Client: The target is a VOC family protein from Micrococcales. Its site is a patch of strands and neighbouring loops, rich in aromatic and other nonpolar side chains, and the binder is a nanobody.

Target sequence: MIRLGMVTLDTTDPRTIAEWWAERVGGAVVFDADGWFCMVRAPDLPVALGFQKTDDPTPGKNRMHLDLDRSADVDRDALVREWVAAGAEHRGTRGDDSFSWDTFADPDGNEFCIGDPHE

Starting nanobody: QVQLQESGGGLVQAGGSLRLSCAASGNTSGISFMGWYRQAPGKEREFVAGIHGGSTFYADSVKGRFTISRDNAKNTVYLQMNSLKPEDTAVYYCAAFDFPTVTEYWGQGTQVTVSS

The predicted pose of the binder on its target:
């Protein structure tokens, strides 16, 4: 049996991006190997996020991205403003009135989505 | 609990090589990161090399000279130190991180002395 334990992103600066994600997801940097590798955990993340140092991350659009769900009690427009104020780049909204999601880039340029809550 | 036991330290002439080993015992199923740190007299402990999964990490001062590897079946990590310099003289500590309990474990350290 194989289990997913962590999703790891390559970065030139693990500490900076790990702290950003920790704040955004309501978690903490739980391990820091002197800035060469950082781990983030949060109560609502089913797996850890890892950030490992590389001198030359692959440029362009990331081949995998995270899909996050907004809590039902969080206003969508307020969330978009707050994530942009925190340093995310808003790249568009898709879907319709029944279900929508927003695509962002994190400070390293990795795309991810935050969508309406699922039932 | 996890216990770490380092071995392989000693005295070596500059330009020489040593291989450090660190065996982890106890409840090791949650160990996600293992690595080496060192502390020279009067200095702060500094990162040397680490391994997580298939990825390895090296401090700039040892890159190209040191190689870390891991035998997952034995829960053992190795540090091959080549082209040793007097500046590499330090106590070398093995460290492991257990992700489920968010706990760092440390060995007692092994002395490496590089003479000119």
């Amino acid at each position: 049996m194989i289990r997913l334990g962590m999703v790891t992103l390559d970065t030139t600066d693990p500490r900076t991006i790990a702290e950003w994600w920790a704040e955004r997801v309501g978690g903490a940097v739980v391990f820091d190997a002197d800035g060469w590798f950082c781990m983030v955990r949060a109560p609502d993340l089913p797996v850890a996020l890892g950030f490992q140092k590389t001198d030359d991350p692959t440029p362009g659009k990331n081949r995998m991205h995270l899909d996050l769900d907004r809590s039902a009690d969080v206003d969508r427009d307020a969330l978009v403003r707050e994530w942009v104020a925190a340093g995310a780049e808003h790249r568009g909204t898709r879907g319709d009135d029944s279900f929508s999601w927003d695509t962002f880039a994190d400070p390293d340029g990795n795309e991810f989505c935050i969508g309406d809550p699922h039932e | 609990q996890v216990q770490l036991q380092e071995s392989g330290g000693g005295l070596v002439q500059a330009g020489g090589s040593l291989r450090l080993s660190c065996a982890a015992s106890g409840n090791t199923s949650g160990i996600s990161f293992m690595g080496w740190y060192r502390q020279a007299p009067g200095k702060e402990r500094e990162f040397v090399a680490g391994i997580h999964g298939g990825s390895t990490f090296y401090a700039d001062s040892v890159k190209g000279r040191f190689t870390i590897s891991r035998d997952n079946a034995k829960n053992t990590v190795y540090l091959q130190m080549n082209s040793l310099k007097p500046e590499d003289t330090a106590v070398y500590y093995c460290a492991a991180f257990d992700f489920p309990t968010v706990t760092e474990y440390w060995g007692q350290g092994t002395q490496v002395t590089v003479s000119s």

How do they meet?

Consultant: The nanobody's binding loops, CDR1 to CDR3, cover target V30, F31, F37 and M39, while its framework residue F47 rests against target D34 and W36. Numbering is sequential along each chain, not an antibody scheme. All structures and outcomes here are computed predictions, with no experiment behind them.

Client: Binder F99, in CDR3, lies against target M39, R41 and A48. What does F99Y do?

Consultant: The variant ranks about level with the starting design, which remains the current lead. No reliable pose emerges, so where the added hydroxyl sits is unknown.

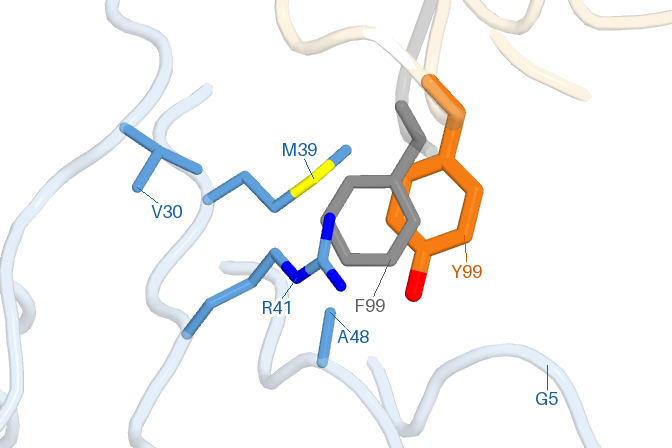
F99Y is shown near target M39, R41 and A48, with the old side chain gray, the new one orange and target residues blue. Dashes in these pictures mark polar contacts in a single prediction; the text counts only contacts that most of the models share.

Client: What about F99H together with S55D, in CDR2, where the serine hydrogen-bonds to target Q52?

Consultant: That pair ranks lower, and its placement is uncertain. A new charge at 55 or a more polar ring at 99 could be responsible.

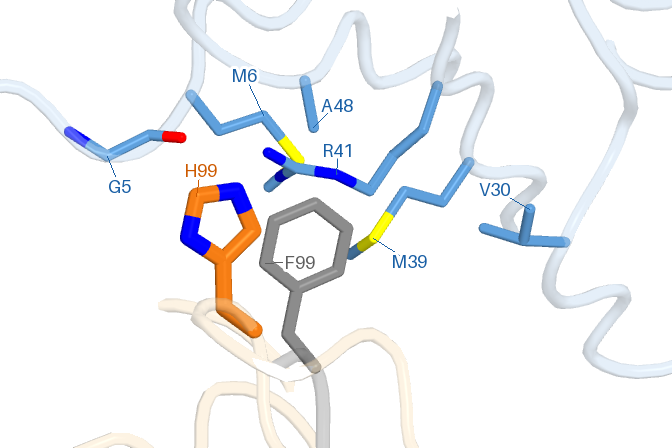
F99H is shown with target M39, R41 and A48.

Client: Suppose S55G removes that serine's side chain, while F97W enlarges the CDR3 ring touching target V30, F31 and M39?

Consultant: It scores below the current lead. Without a dependable pose, a lost hydrogen bond and crowding by tryptophan are only possibilities.

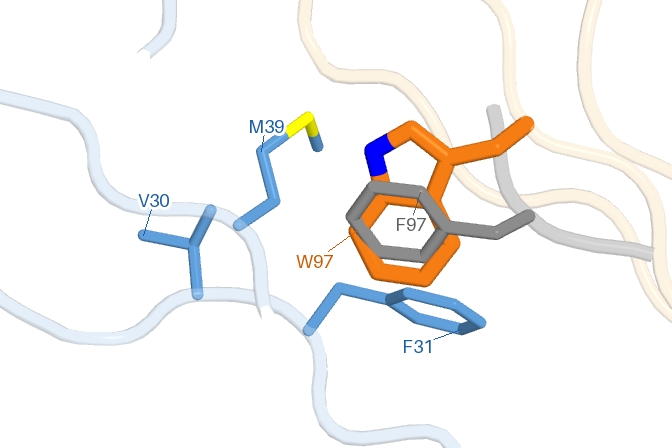
F97W appears beside target V30, F31 and M39.

Client: Binder P100, in CDR3, makes no lasting contact with the target. How does P100E fare?

Consultant: The modelled interface improves, and this becomes the current lead. E100 forms a salt bridge with target R3, although binder F99 stops packing against target R41 and A48. The charge pairing may explain the gain, as may freeing the backbone from proline.

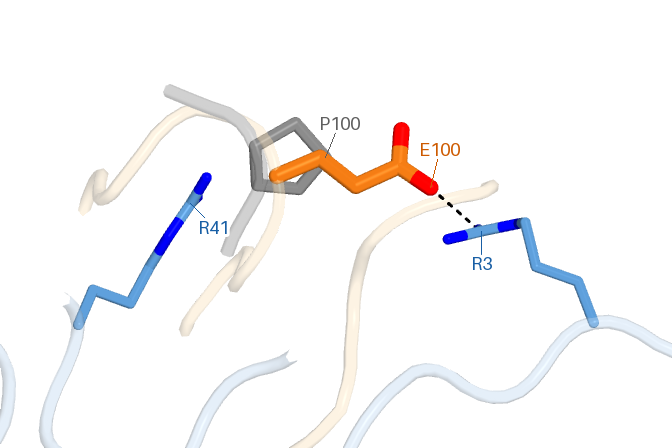
P100E is drawn with target R3 and R41.

Client: In CDR1, F33 touches target F31, A33 and F37. Binder F99 now meets target G5 and M39, with a backbone hydrogen bond to R41. What happens with F33L plus F99H?

Consultant: The combination is predicted to be damaging and yields no trustworthy pose. Losing either phenyl ring might reduce nonpolar packing, but their effects cannot be separated.

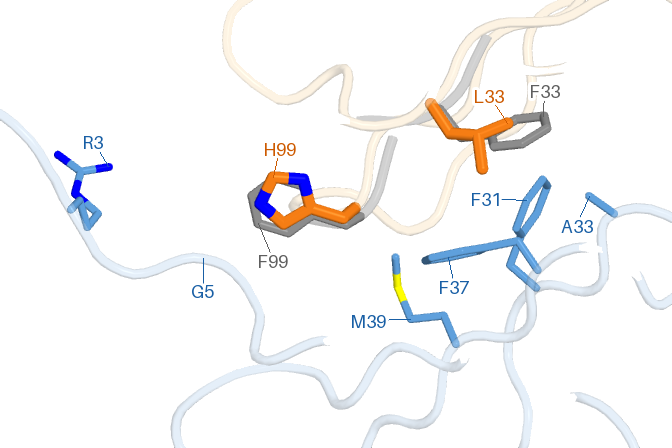
F33L and F99H appear with target G5, F31, A33, F37 and M39.

Client: And F97Y alone, at the ring lying against target V30, F31 and M39?

Consultant: It ranks lower. Its contacts are unresolved, but only a hydroxyl is added, suggesting that this nonpolar spot accepts extra polarity or bulk poorly.

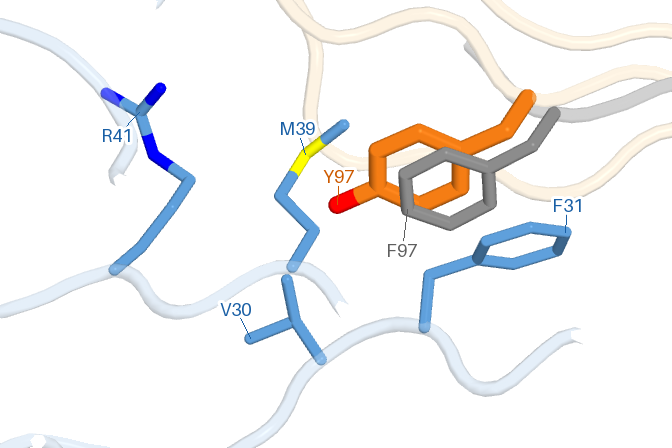
F97Y is shown among target V30, F31, M39 and R41.

Client: What if F97Y comes with E100W, replacing the glutamate paired with target R3?

Consultant: This scores below the current lead, again without a clear pose. Tryptophan cannot form the salt bridge, though F97Y may be enough to explain the drop.

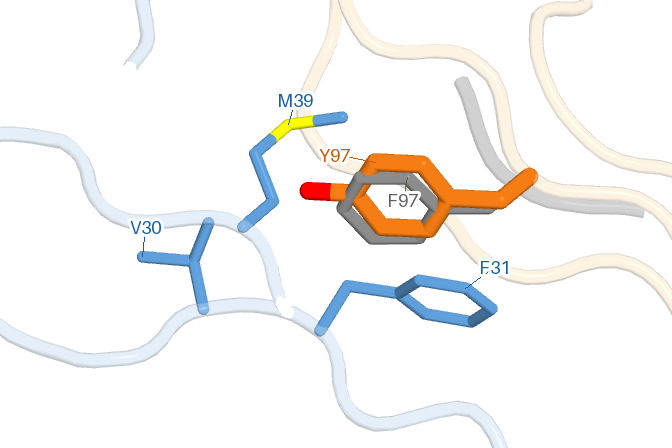
F97Y appears with target V30, F31 and M39.

Client: How about F33V, at the ring contacting target F31, A33 and F37?

Consultant: The modelled interface deteriorates sharply. No reliable structure shows why, but valine is probably too short to span those residues.

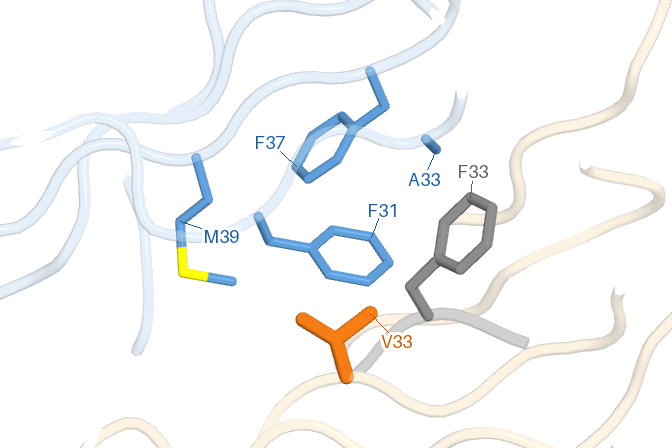
F33V is drawn beside target F31, A33 and F37.

Client: Binder V102, in CDR3, touches target V30. What does V102L change?

Consultant: It is predicted to be tolerated, with no clear gain, and is not kept. Leucine still meets target V30. Binder F47 gains a backbone hydrogen bond to target D34, while binder D60 approaches the like-charged target D55, effects that might cancel.

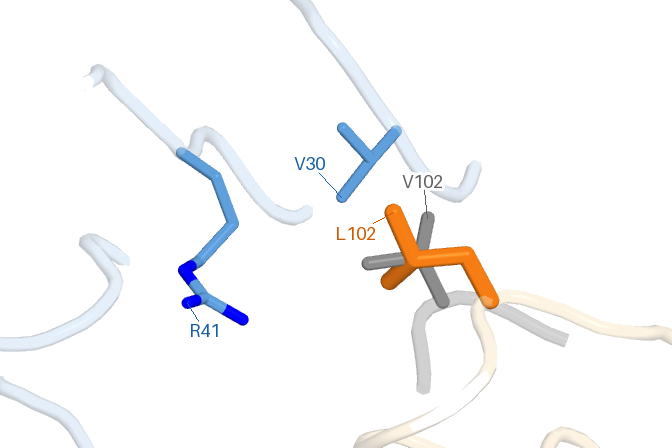
V102L is shown near target V30 and R41.

Client: In CDR2, A59 only grazes target W36. What comes of A59M?

Consultant: The ranking hardly moves, so the current lead stays. Methionine also just brushes W36, its extra length apparently finding little to pack against.

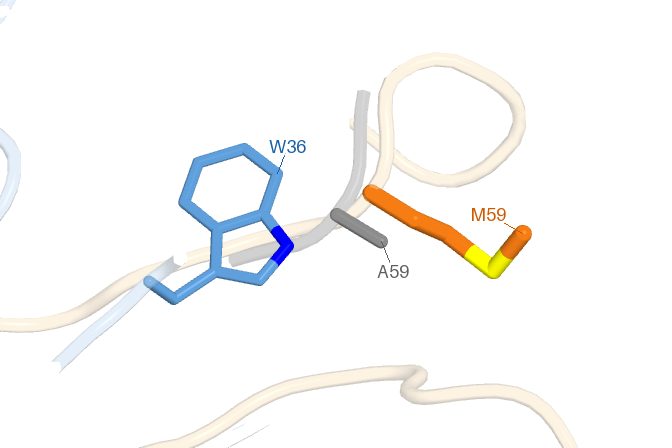
A59M appears beside target W36.

Client: Binder F57, in CDR2, currently contacts target W36 and Q52. What about F57M combined with V102L, beside target V30?

Consultant: This variant ranks higher, and both mutations carry forward. M57 lies against target F37 and Q52, and L102 keeps target V30. Binder F47 gains its backbone bond to target D34, binder F99 regains target A48, and binder D60 nears target D55. The binder's S55 hydrogen bond and E100 salt bridge disappear. Since V102L alone is neutral, the flexible methionine's fit probably matters, though the mutations may cooperate.

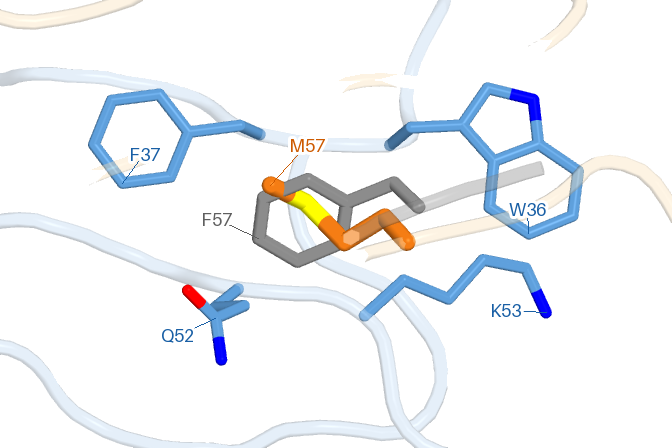
F57M is drawn with target W36, F37 and Q52.

Client: What does F97P do, where the ring rests on target F31 and M39?

Consultant: The modelled interface deteriorates. Proline retains those partners, and binder H52 and S55 gain hydrogen bonds to target Q52, but packing on target M6 and A48 is lost. Proline probably covers less surface and constrains CDR3.

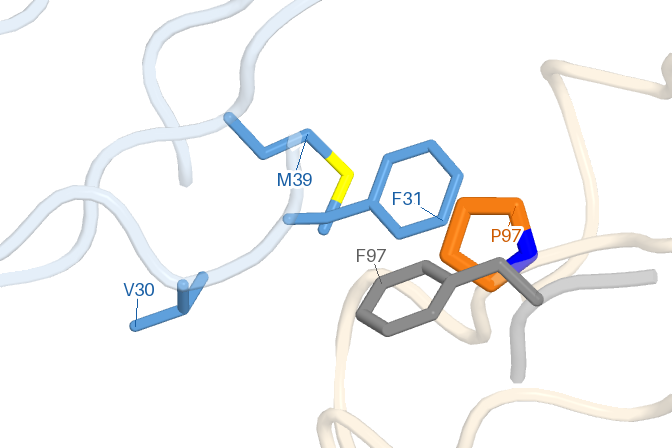
F97P is shown with target V30, F31 and M39.

Client: Take F33L, at the ring against target F31, A33 and F37, with Y58N, at a CDR2 tyrosine skimming target W36. How do they fare?

Consultant: They score below the current lead. L33 keeps only target F31, while N58 still skims W36. The reduced reach at 33 seems the likelier cause, although this variant does not isolate it.

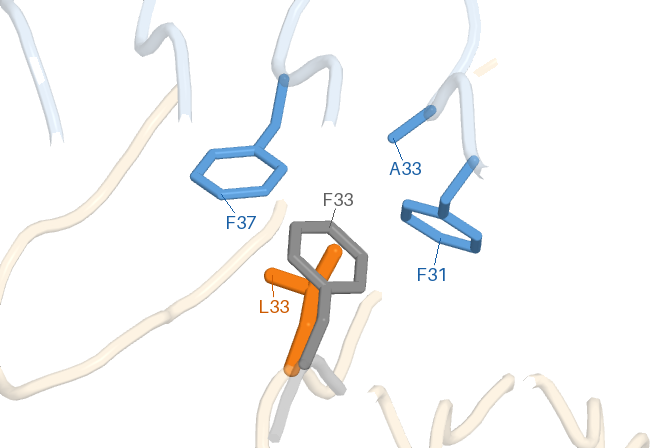
F33L appears near target F31, A33 and F37.

Client: Binder F99 now touches target M39, R41 and A48, with a backbone hydrogen bond to R41. What about F99L?

Consultant: It is predicted to be advantageous and joins the current lead. Leucine keeps all those contacts, so they do not explain the gain. A smaller nonpolar side chain may simply fit more comfortably.

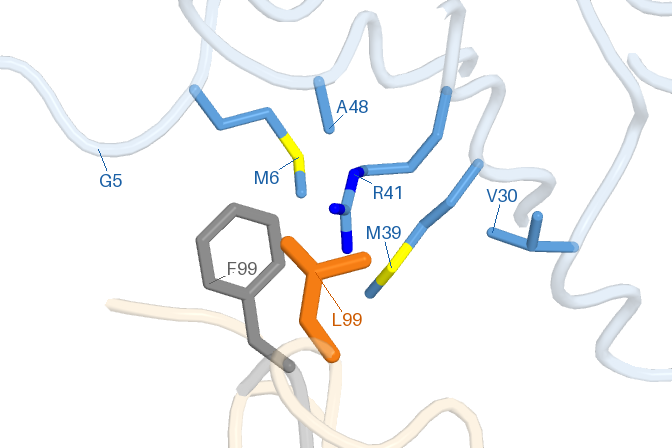
F99L is shown among target M39, R41 and A48.

Client: In CDR2, T56 lightly touches target Q52, while binder F97 meets target V30, F31 and M39. What follows from T56A with F97L?

Consultant: The variant ranks far lower. A56 has no stable contact, L97 loses target V30, and binder L99 loses target A48. The other results at 97 point toward the missing ring, but T56A may contribute.

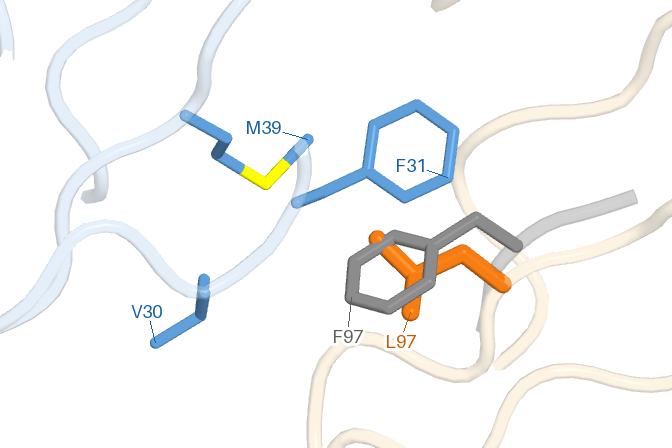
F97L is drawn beside target V30, F31 and M39.

Client: And Y58V, where the binder's tyrosine has only marginal contact with target W36?

Consultant: It scores about the same and is not adopted. Valine's contact is just as marginal, suggesting that this side chain contributes little to the interface.

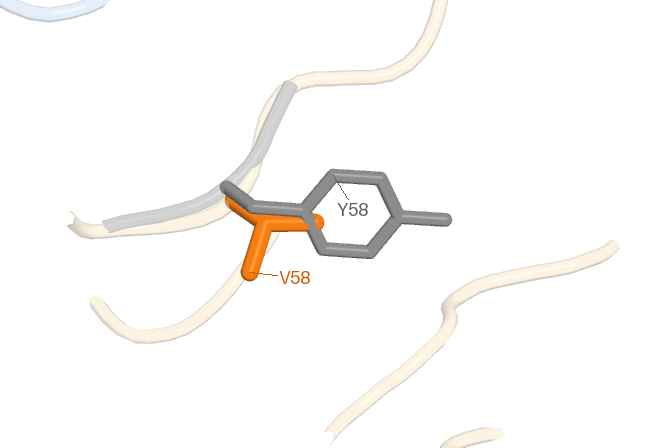
Y58V is shown with no target residue near enough to draw.

Client: Binder E104, in CDR3, leans on target F31. How does E104L compare?

Consultant: The modelled interface is essentially unchanged, and the current lead stands. Leucine also meets F31, so the contact probably relies on side-chain carbons more than on charge.

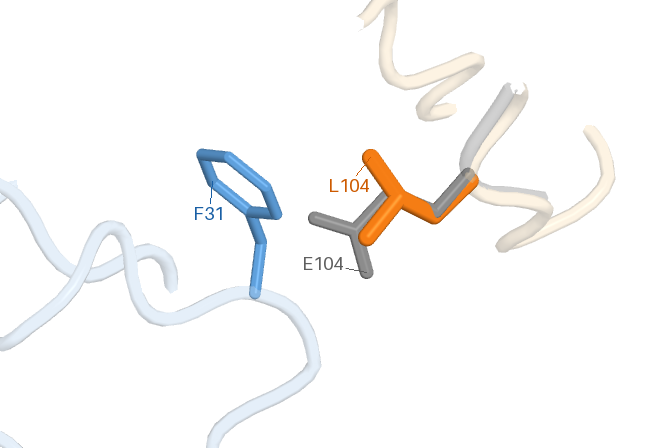
E104L appears next to target F31.

Client: What happens with F97V, at the ring covering target V30, F31 and M39?

Consultant: It is predicted to be severely damaging. Valine reaches only F31, and binder L99 loses its packing against target R41 and A48, although binder E100 gains a backbone bond to R41. The phenyl ring seems both to cover the patch and to support the neighbouring part of CDR3.

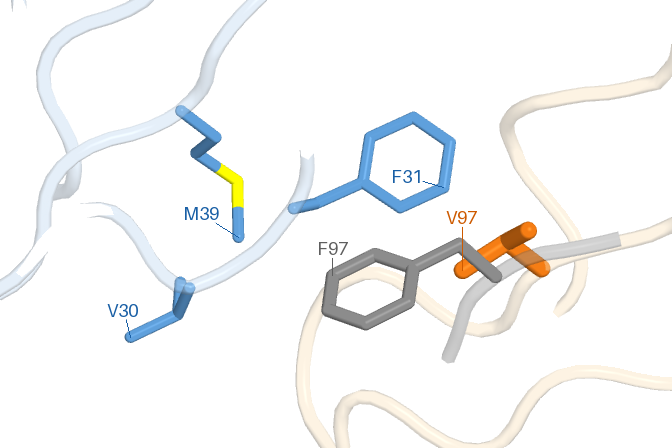
F97V is shown against target V30, F31 and M39.

Client: In CDR1, S32 just brushes target M39. What does S32V bring?

Consultant: It ranks level with the current lead and is not retained. Valine packs against M39, and binder Y37 gains target D34, but binder L99 loses M39. Contacts appear to be traded with little net benefit.

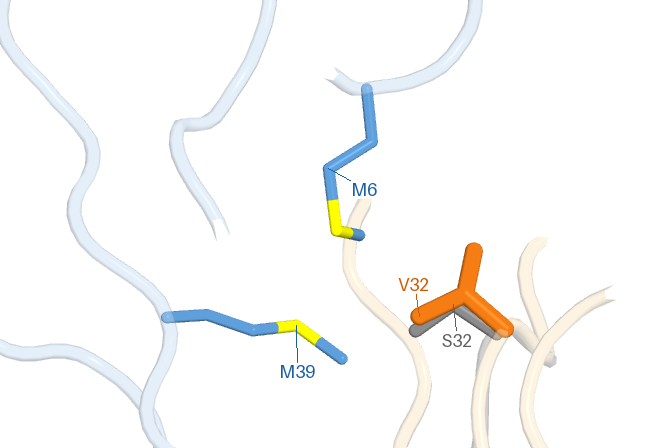
S32V is drawn with target M6 and M39.

Client: Which design comes out best overall?

Consultant: The one carrying F57M, F99L, P100E and V102L. It ranks far above the start, and its interface is predicted with moderate confidence.

Final nanobody: QVQLQESGGGLVQAGGSLRLSCAASGNTSGISFMGWYRQAPGKEREFVAGIHGGSTMYADSVKGRFTISRDNAKNTVYLQMNSLKPEDTAVYYCAAFDLETLTEYWGQGTQVTVSS

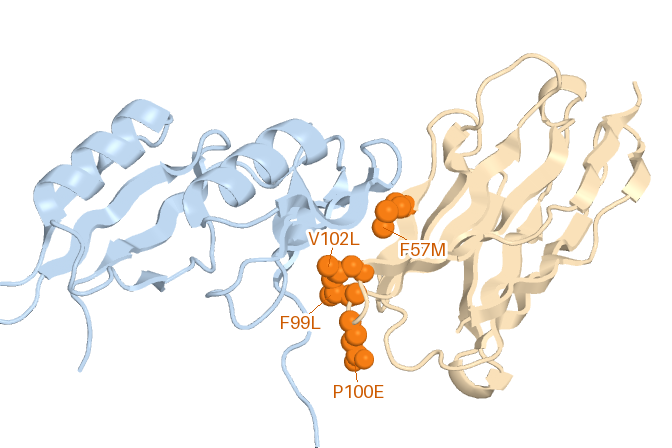
The whole final complex shows the target in pale blue, the binder in pale orange and the side chains changed from the start as orange spheres.

Client: So what does this target want from a binder?

Consultant: The predictions favor phenylalanine at binder positions 33 and 97, together covering target V30, F31, A33, F37 and M39. Every variant replacing either ranks lower, including those with larger aromatics at 97.

Around that core, they favor leucine at binder 99, against target M39, R41 and A48, and methionine at 57, against target F37 and Q52, accompanied by leucine at 102. Glutamate is preferred to proline at 100, although its salt bridge does not persist. Binder F47 on the target's D34 and W36, binder H52 on target M6 and F37, and a salt bridge from binder K63 to target D55 also support the modelled interface, but no variant tests them.

The single mutations at binder 32, 58, 59 and 104 make little predicted difference, so adding nonpolar character at the edges is not enough by itself. Above all, the predictions argue against shrinking the rings at 33 and 97, or adding bulk or polarity at 97.